Scientist: Which surface does this nanobody cover on its target, the heart-like fatty acid-binding protein (isoform X1) from Galleriinae?

The target sequence is MEEFLGKKYMMTYEENLAEYLSFLGINKSSQSFFIRVEMVFSLHRASNGSYFFKASSQFGDYELSFKPGEEFDDFDFDFRKGRCVITIDGHTMTMIQRSGNGKISKSVMEYYPDKLIVTTTALGFKKIVKRQYTVVQ

The starting binder is QVQLVESGGGLVQPGGSLRLSCAASGFTFSEFSMNWYRQVPGQGLEWVTSIASTGFILYADSVKGRFTVSRDNPKSTVSLQMNSLKPEDTGVYYCMALKLGKKIEYHWGQGTQVTVSS

Colleague: It covers a patch of helix, strand and loop bearing the target's aromatic Phe33, Phe59, Tyr62, Phe75 and Phe79, alongside charged Arg36 and Glu63. All structures and binding changes here are computed, not measured. Numbering is sequential along each chain, with no antibody scheme.

Scientist: Call the best design so far the template. Would mutating its CDR3 lysine 102 to tyrosine leave binding unaffected?

Colleague: No, predicted binding drops. Lysine rests against the target's Glu63, which tyrosine only grazes. A positive side chain probably suits that acidic neighbour better.

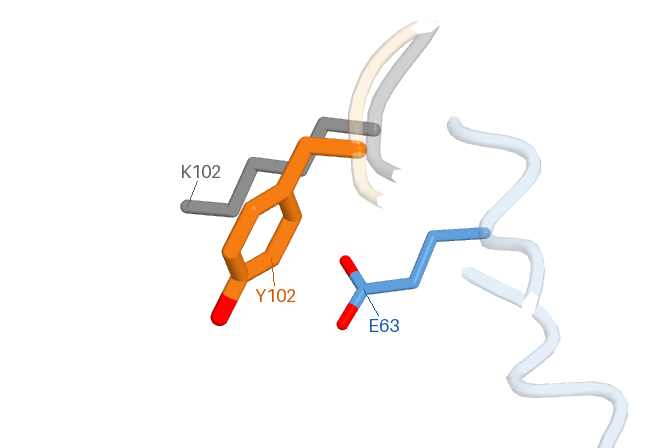
Binder lysine 102 to tyrosine near target Glu63, with the old side chain gray, the new one orange and target residues blue. The close-ups each come from a single predicted structure, whose polar contacts are dashed; the text goes by what most predictions agree on, which may be fewer bonds.

Scientist: Glutamate 31 to lysine, phenylalanine 56 to arginine and isoleucine 104 to proline: good idea or bad?

Colleague: Bad; predicted binding falls sharply, and the mutant cannot be placed reliably. In the template, CDR1's Glu31 has no steady contact, CDR2's Phe56 meets target Gln58 and Phe59, and CDR3's Ile104 meets target Tyr62 and Phe75. Losing hydrophobic packing could explain it, but no mutation can be singled out.

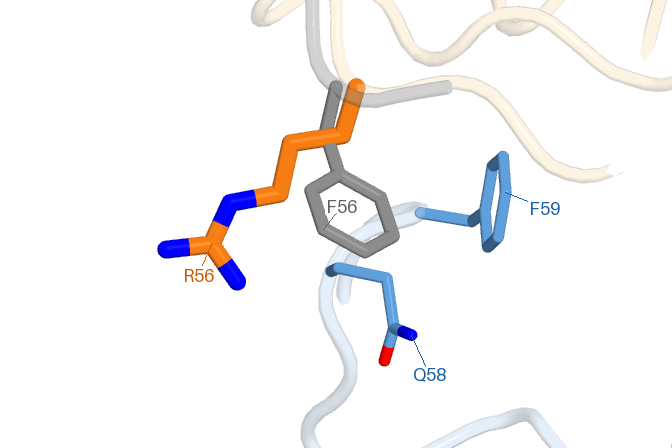
Binder phenylalanine 56 to arginine, with target Gln58 and Phe59.

Scientist: Does isoleucine 104 to leucine reduce affinity?

Colleague: No, it raises predicted affinity, and this becomes the template. Leucine keeps the target's Tyr62 and Phe75 and also reaches Phe79, while binder Leu100 gains target Phe59. Moving the side chain's branch outward seems to fit these rings better.

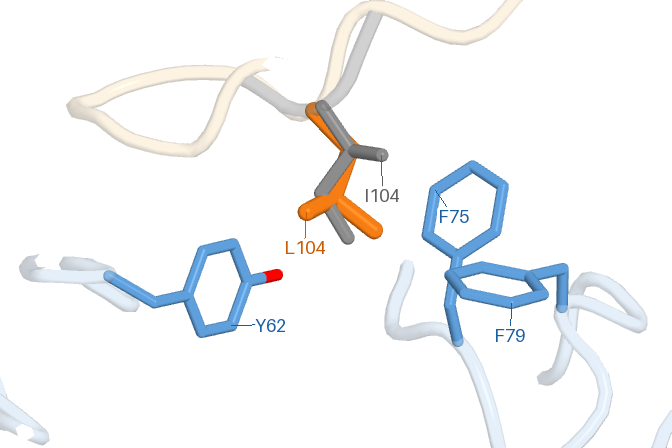
Binder isoleucine 104 to leucine, with target Tyr62, Phe75 and Phe79.

Scientist: True or false: changing CDR3's leucine 98 to tyrosine loosens binding.

Colleague: True, as modelled. Leucine sits against target Phe79, whereas tyrosine only brushes Phe33 and Phe59. Binder Leu100 trades target Phe59 for Asp61, and binder Leu104 loses target Tyr62, suggesting that the larger ring disturbs the loop.

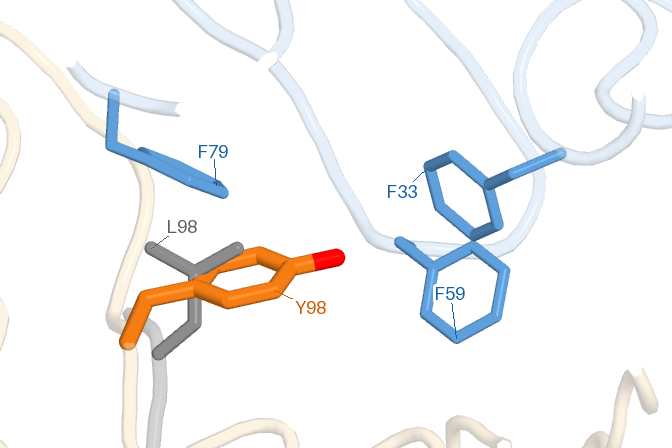
Binder leucine 98 to tyrosine, with target Phe33, Phe59 and Phe79.

Scientist: With leucine 100 to lysine, glycine 101 to histidine and leucine 104 to valine, does the binder hold on as well?

Colleague: No, it is predicted to hold far less well, with no dependable pose. In the template's CDR3, Leu100 covers target Phe59 and Gly60, Gly101 hydrogen-bonds backbone to backbone with target Asp61 and Glu63, and Leu104 meets the aromatic cluster. Any of these could be disrupted.

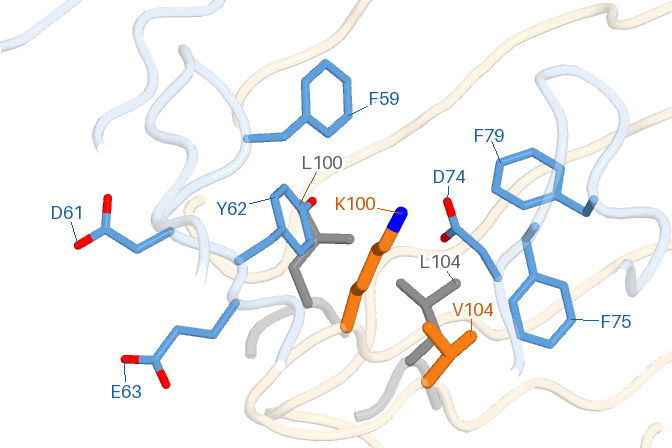
Binder leucine 100 to lysine and leucine 104 to valine, with target residues including Phe59, Tyr62, Phe75 and Phe79.

Scientist: Would alanine 52 to serine, phenylalanine 56 to arginine and lysine 102 to proline leave binding unchanged?

Colleague: No, computed binding drops steeply. The mutations alter CDR2's contacts with target Phe59 and CDR3's with target Glu63. The mutant's placement is uncertain, so its contacts cannot tell us why.

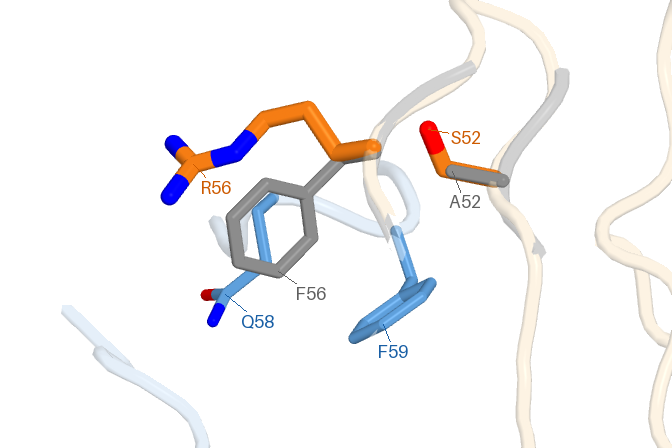
Binder phenylalanine 56 to arginine and alanine 52 to serine, with target Gln58 and Phe59.

Scientist: How about phenylalanine 56 to tyrosine, leucine 58 to methionine and tyrosine 106 to phenylalanine: good or bad?

Colleague: Good; predicted affinity rises, and all three enter the template. In CDR2, Tyr56 keeps target Gln58 and Phe59, while Met58 adds target Arg36 and Val37 to leucine's partners, Phe33 and Phe59. In CDR3, Phe106 settles against target Phe75 and Phe79, where tyrosine only skimmed Phe79. Broader packing probably helps, though the credit belongs to the set.

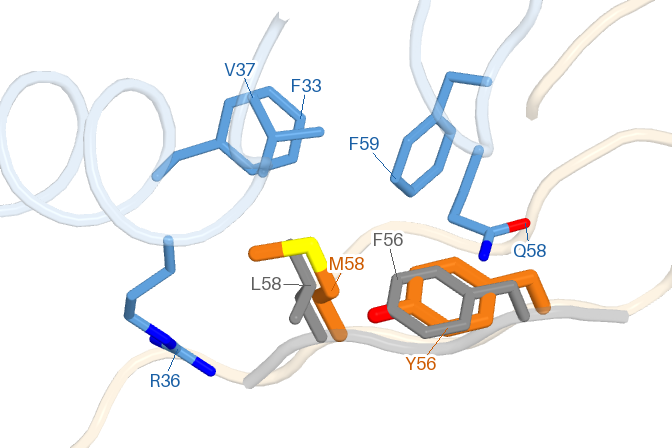
Binder leucine 58 to methionine and phenylalanine 56 to tyrosine, with target Phe33, Arg36, Val37, Gln58 and Phe59.

Scientist: True or false: a mutant with alanine 52 to serine, tyrosine 56 to phenylalanine and phenylalanine 106 to tyrosine binds less tightly than the template.

Colleague: True, in the prediction. Binder positions 52 and 56 keep their partners, but Tyr106 retains target Phe79 and loses Phe75. Its hydroxyl may suit that nonpolar spot poorly, although the other mutations could contribute.

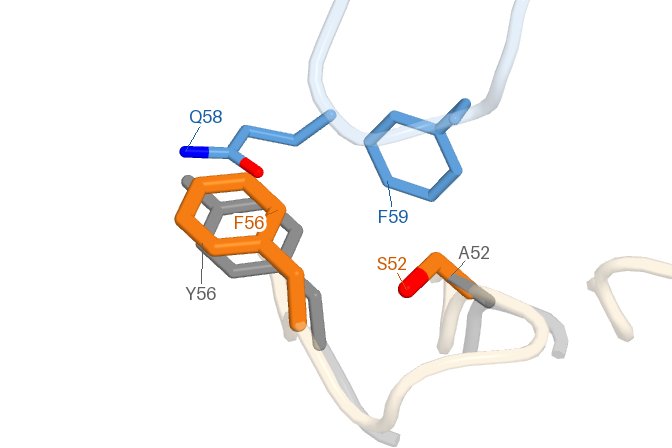
Binder tyrosine 56 to phenylalanine and alanine 52 to serine, with target Gln58 and Phe59.

Scientist: Does the methionine 58 to phenylalanine mutant hold on as well as before?

Colleague: No, its predicted hold is far weaker, and no reliable arrangement emerges. Flexible methionine fits among the target's Phe33, Arg36, Val37 and Phe59, where a rigid ring may not.

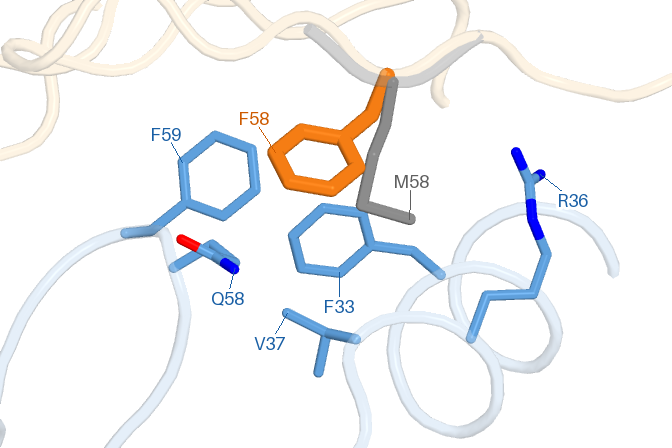
Binder methionine 58 to phenylalanine, laid onto the template's pose, with target Phe33, Arg36, Val37, Gln58 and Phe59.

Scientist: Is it true that serine 33 to isoleucine, in CDR1, makes no difference?

Colleague: No, predicted binding rises, giving a new template. Serine hardly reaches target Phe59, while isoleucine lies against it, plausibly burying more of the ring.

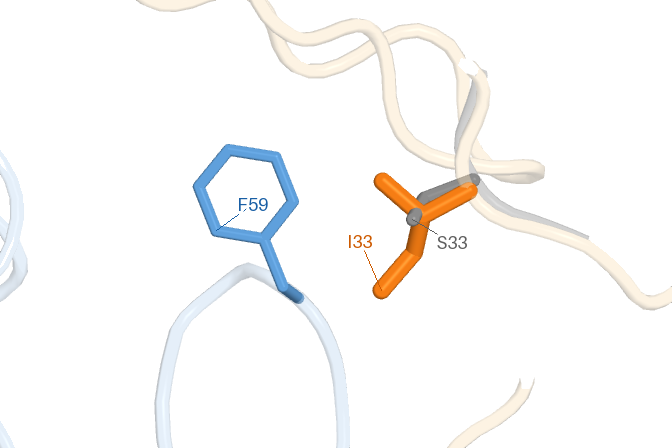
Binder serine 33 to isoleucine, with target Phe59.

Scientist: Isoleucine 33 to serine, leucine 100 to alanine and lysine 103 to arginine: good idea or bad?

Colleague: Bad; expected binding drops. Binder Ser33 only grazes target Phe59 and Tyr62. Binder Ala100 loses target Phe59, keeping Gly60 and gaining Asp61 and Tyr62, and CDR3's Arg103 lacks lysine's faint touch on target Tyr62. Thinner coverage of target Phe59 is a plausible cause.

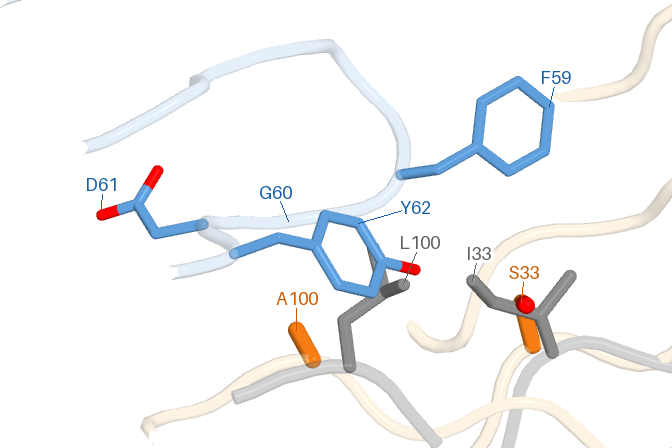
Binder leucine 100 to alanine and isoleucine 33 to serine, with target Phe59, Gly60, Asp61 and Tyr62.

Scientist: Do threonine 54 to serine, tyrosine 56 to aspartate and methionine 58 to leucine, all in CDR2, reduce affinity?

Colleague: Yes, predicted affinity falls greatly. Binder position 54 just brushes target Gln58 either way. Binder Asp56 scarcely reaches target Gln58 and Phe59, and binder Leu58 loses target Val37. Lost packing and a charge beside a hydrophobic ring may both matter.

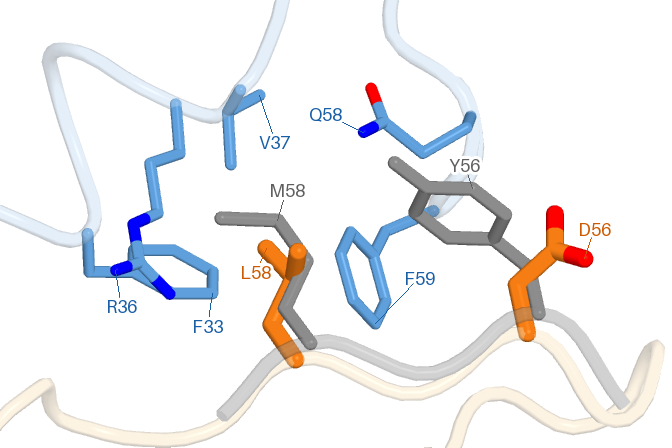
Binder methionine 58 to leucine and tyrosine 56 to aspartate, with target Phe33, Arg36, Val37, Gln58 and Phe59.

Scientist: True or false: tyrosine 56 to serine alone weakens binding.

Colleague: True, modelled binding is weaker. Serine keeps target Gln58 but loses Phe59, as does binder Leu100. Since serine also has a hydroxyl, tyrosine's ring appears to be what counts.

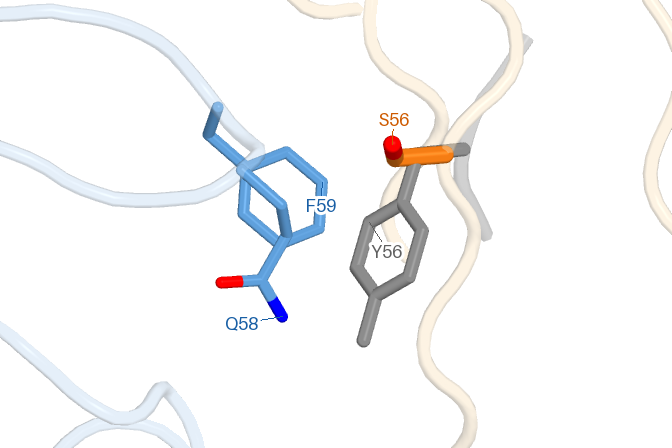
Binder tyrosine 56 to serine, with target Gln58 and Phe59.

Scientist: After isoleucine 33 to valine, does the binder still hold on as well?

Colleague: Yes, about as well in the prediction, and the template keeps isoleucine. Valine also rests on target Phe59, so a smaller branched hydrophobic residue seems sufficient.

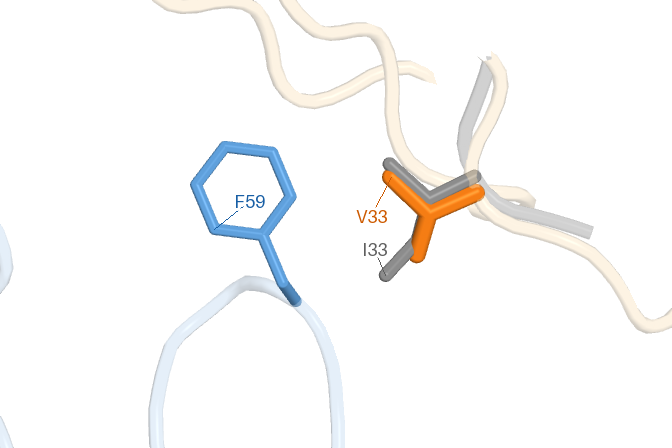
Binder isoleucine 33 to valine, with target Phe59.

Scientist: Would alanine 52 to isoleucine leave binding unaffected?

Colleague: No, computed binding drops. Both residues meet target Phe59, so the contacts don't explain it. Crowding is one possibility.

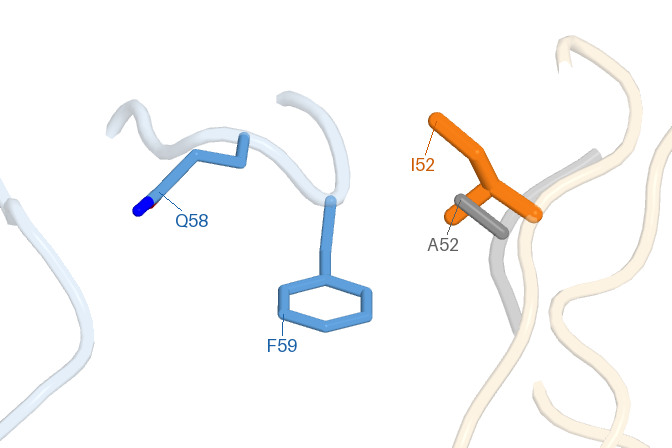
Binder alanine 52 to isoleucine, with target Gln58 and Phe59.

Scientist: Methionine 58 to tyrosine: good idea or bad?

Colleague: Bad; predicted binding falls sharply. Tyrosine keeps methionine's partners and even adds a hydrogen bond to the backbone of target Arg36, so contacts alone don't account for it. Phenylalanine's similar result suggests that this site tolerates rings poorly.

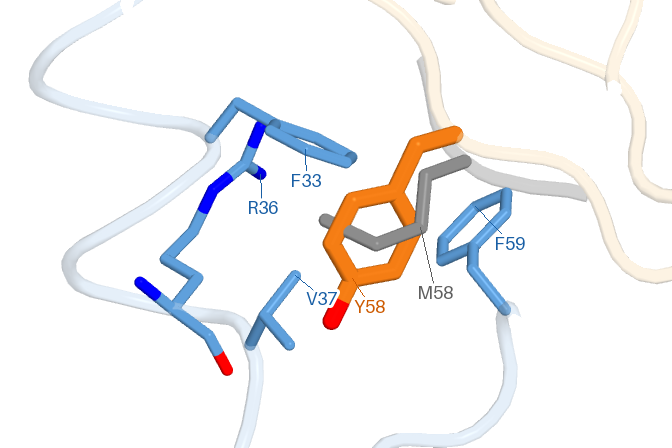
Binder methionine 58 to tyrosine, with target Phe33, Arg36, Val37 and Phe59.

Scientist: Which design comes out best overall?

Colleague: The one carrying serine 33 to isoleucine, phenylalanine 56 to tyrosine, leucine 58 to methionine, isoleucine 104 to leucine and tyrosine 106 to phenylalanine. It is predicted to bind far better than the start, with a confidently modelled interface.

Its sequence is QVQLVESGGGLVQPGGSLRLSCAASGFTFSEFIMNWYRQVPGQGLEWVTSIASTGYIMYADSVKGRFTVSRDNPKSTVSLQMNSLKPEDTGVYYCMALKLGKKLEFHWGQGTQVTVSS

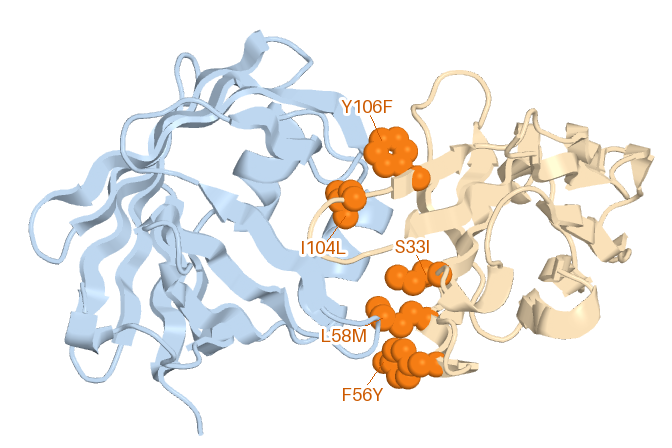
The final complex, with the target pale blue, the binder pale orange and side chains that differ from the start as orange spheres.

Scientist: So what does this target want from a binder?

Colleague: The predictions favor well-fitted hydrophobic cover for its aromatic rings. Around target Phe59, that means a binder with isoleucine or valine at 33, small alanine at 52, an aromatic ring at 56, flexible methionine at 58 and probably leucine at 100. Across target Tyr62, Phe75 and Phe79, they favor binder Leu98 and Leu104, and probably Phe106, which never changes alone.

Polar contacts persist from start to finish: binder Gly101 pairs with the target's strand, binder Asp61 forms a salt bridge with target Arg36, and binder Leu45, Trp47 and Tyr59 make backbone hydrogen bonds to target Asn27, Ser29 and Arg36, respectively.

In the binder, the predictions favor keeping Lys102 and avoiding rings at 58, tyrosine at 98, bulk at 52 and serine at 56. Charges at 56 or 100 and prolines in CDR3 also look risky, though they appear only alongside other mutations.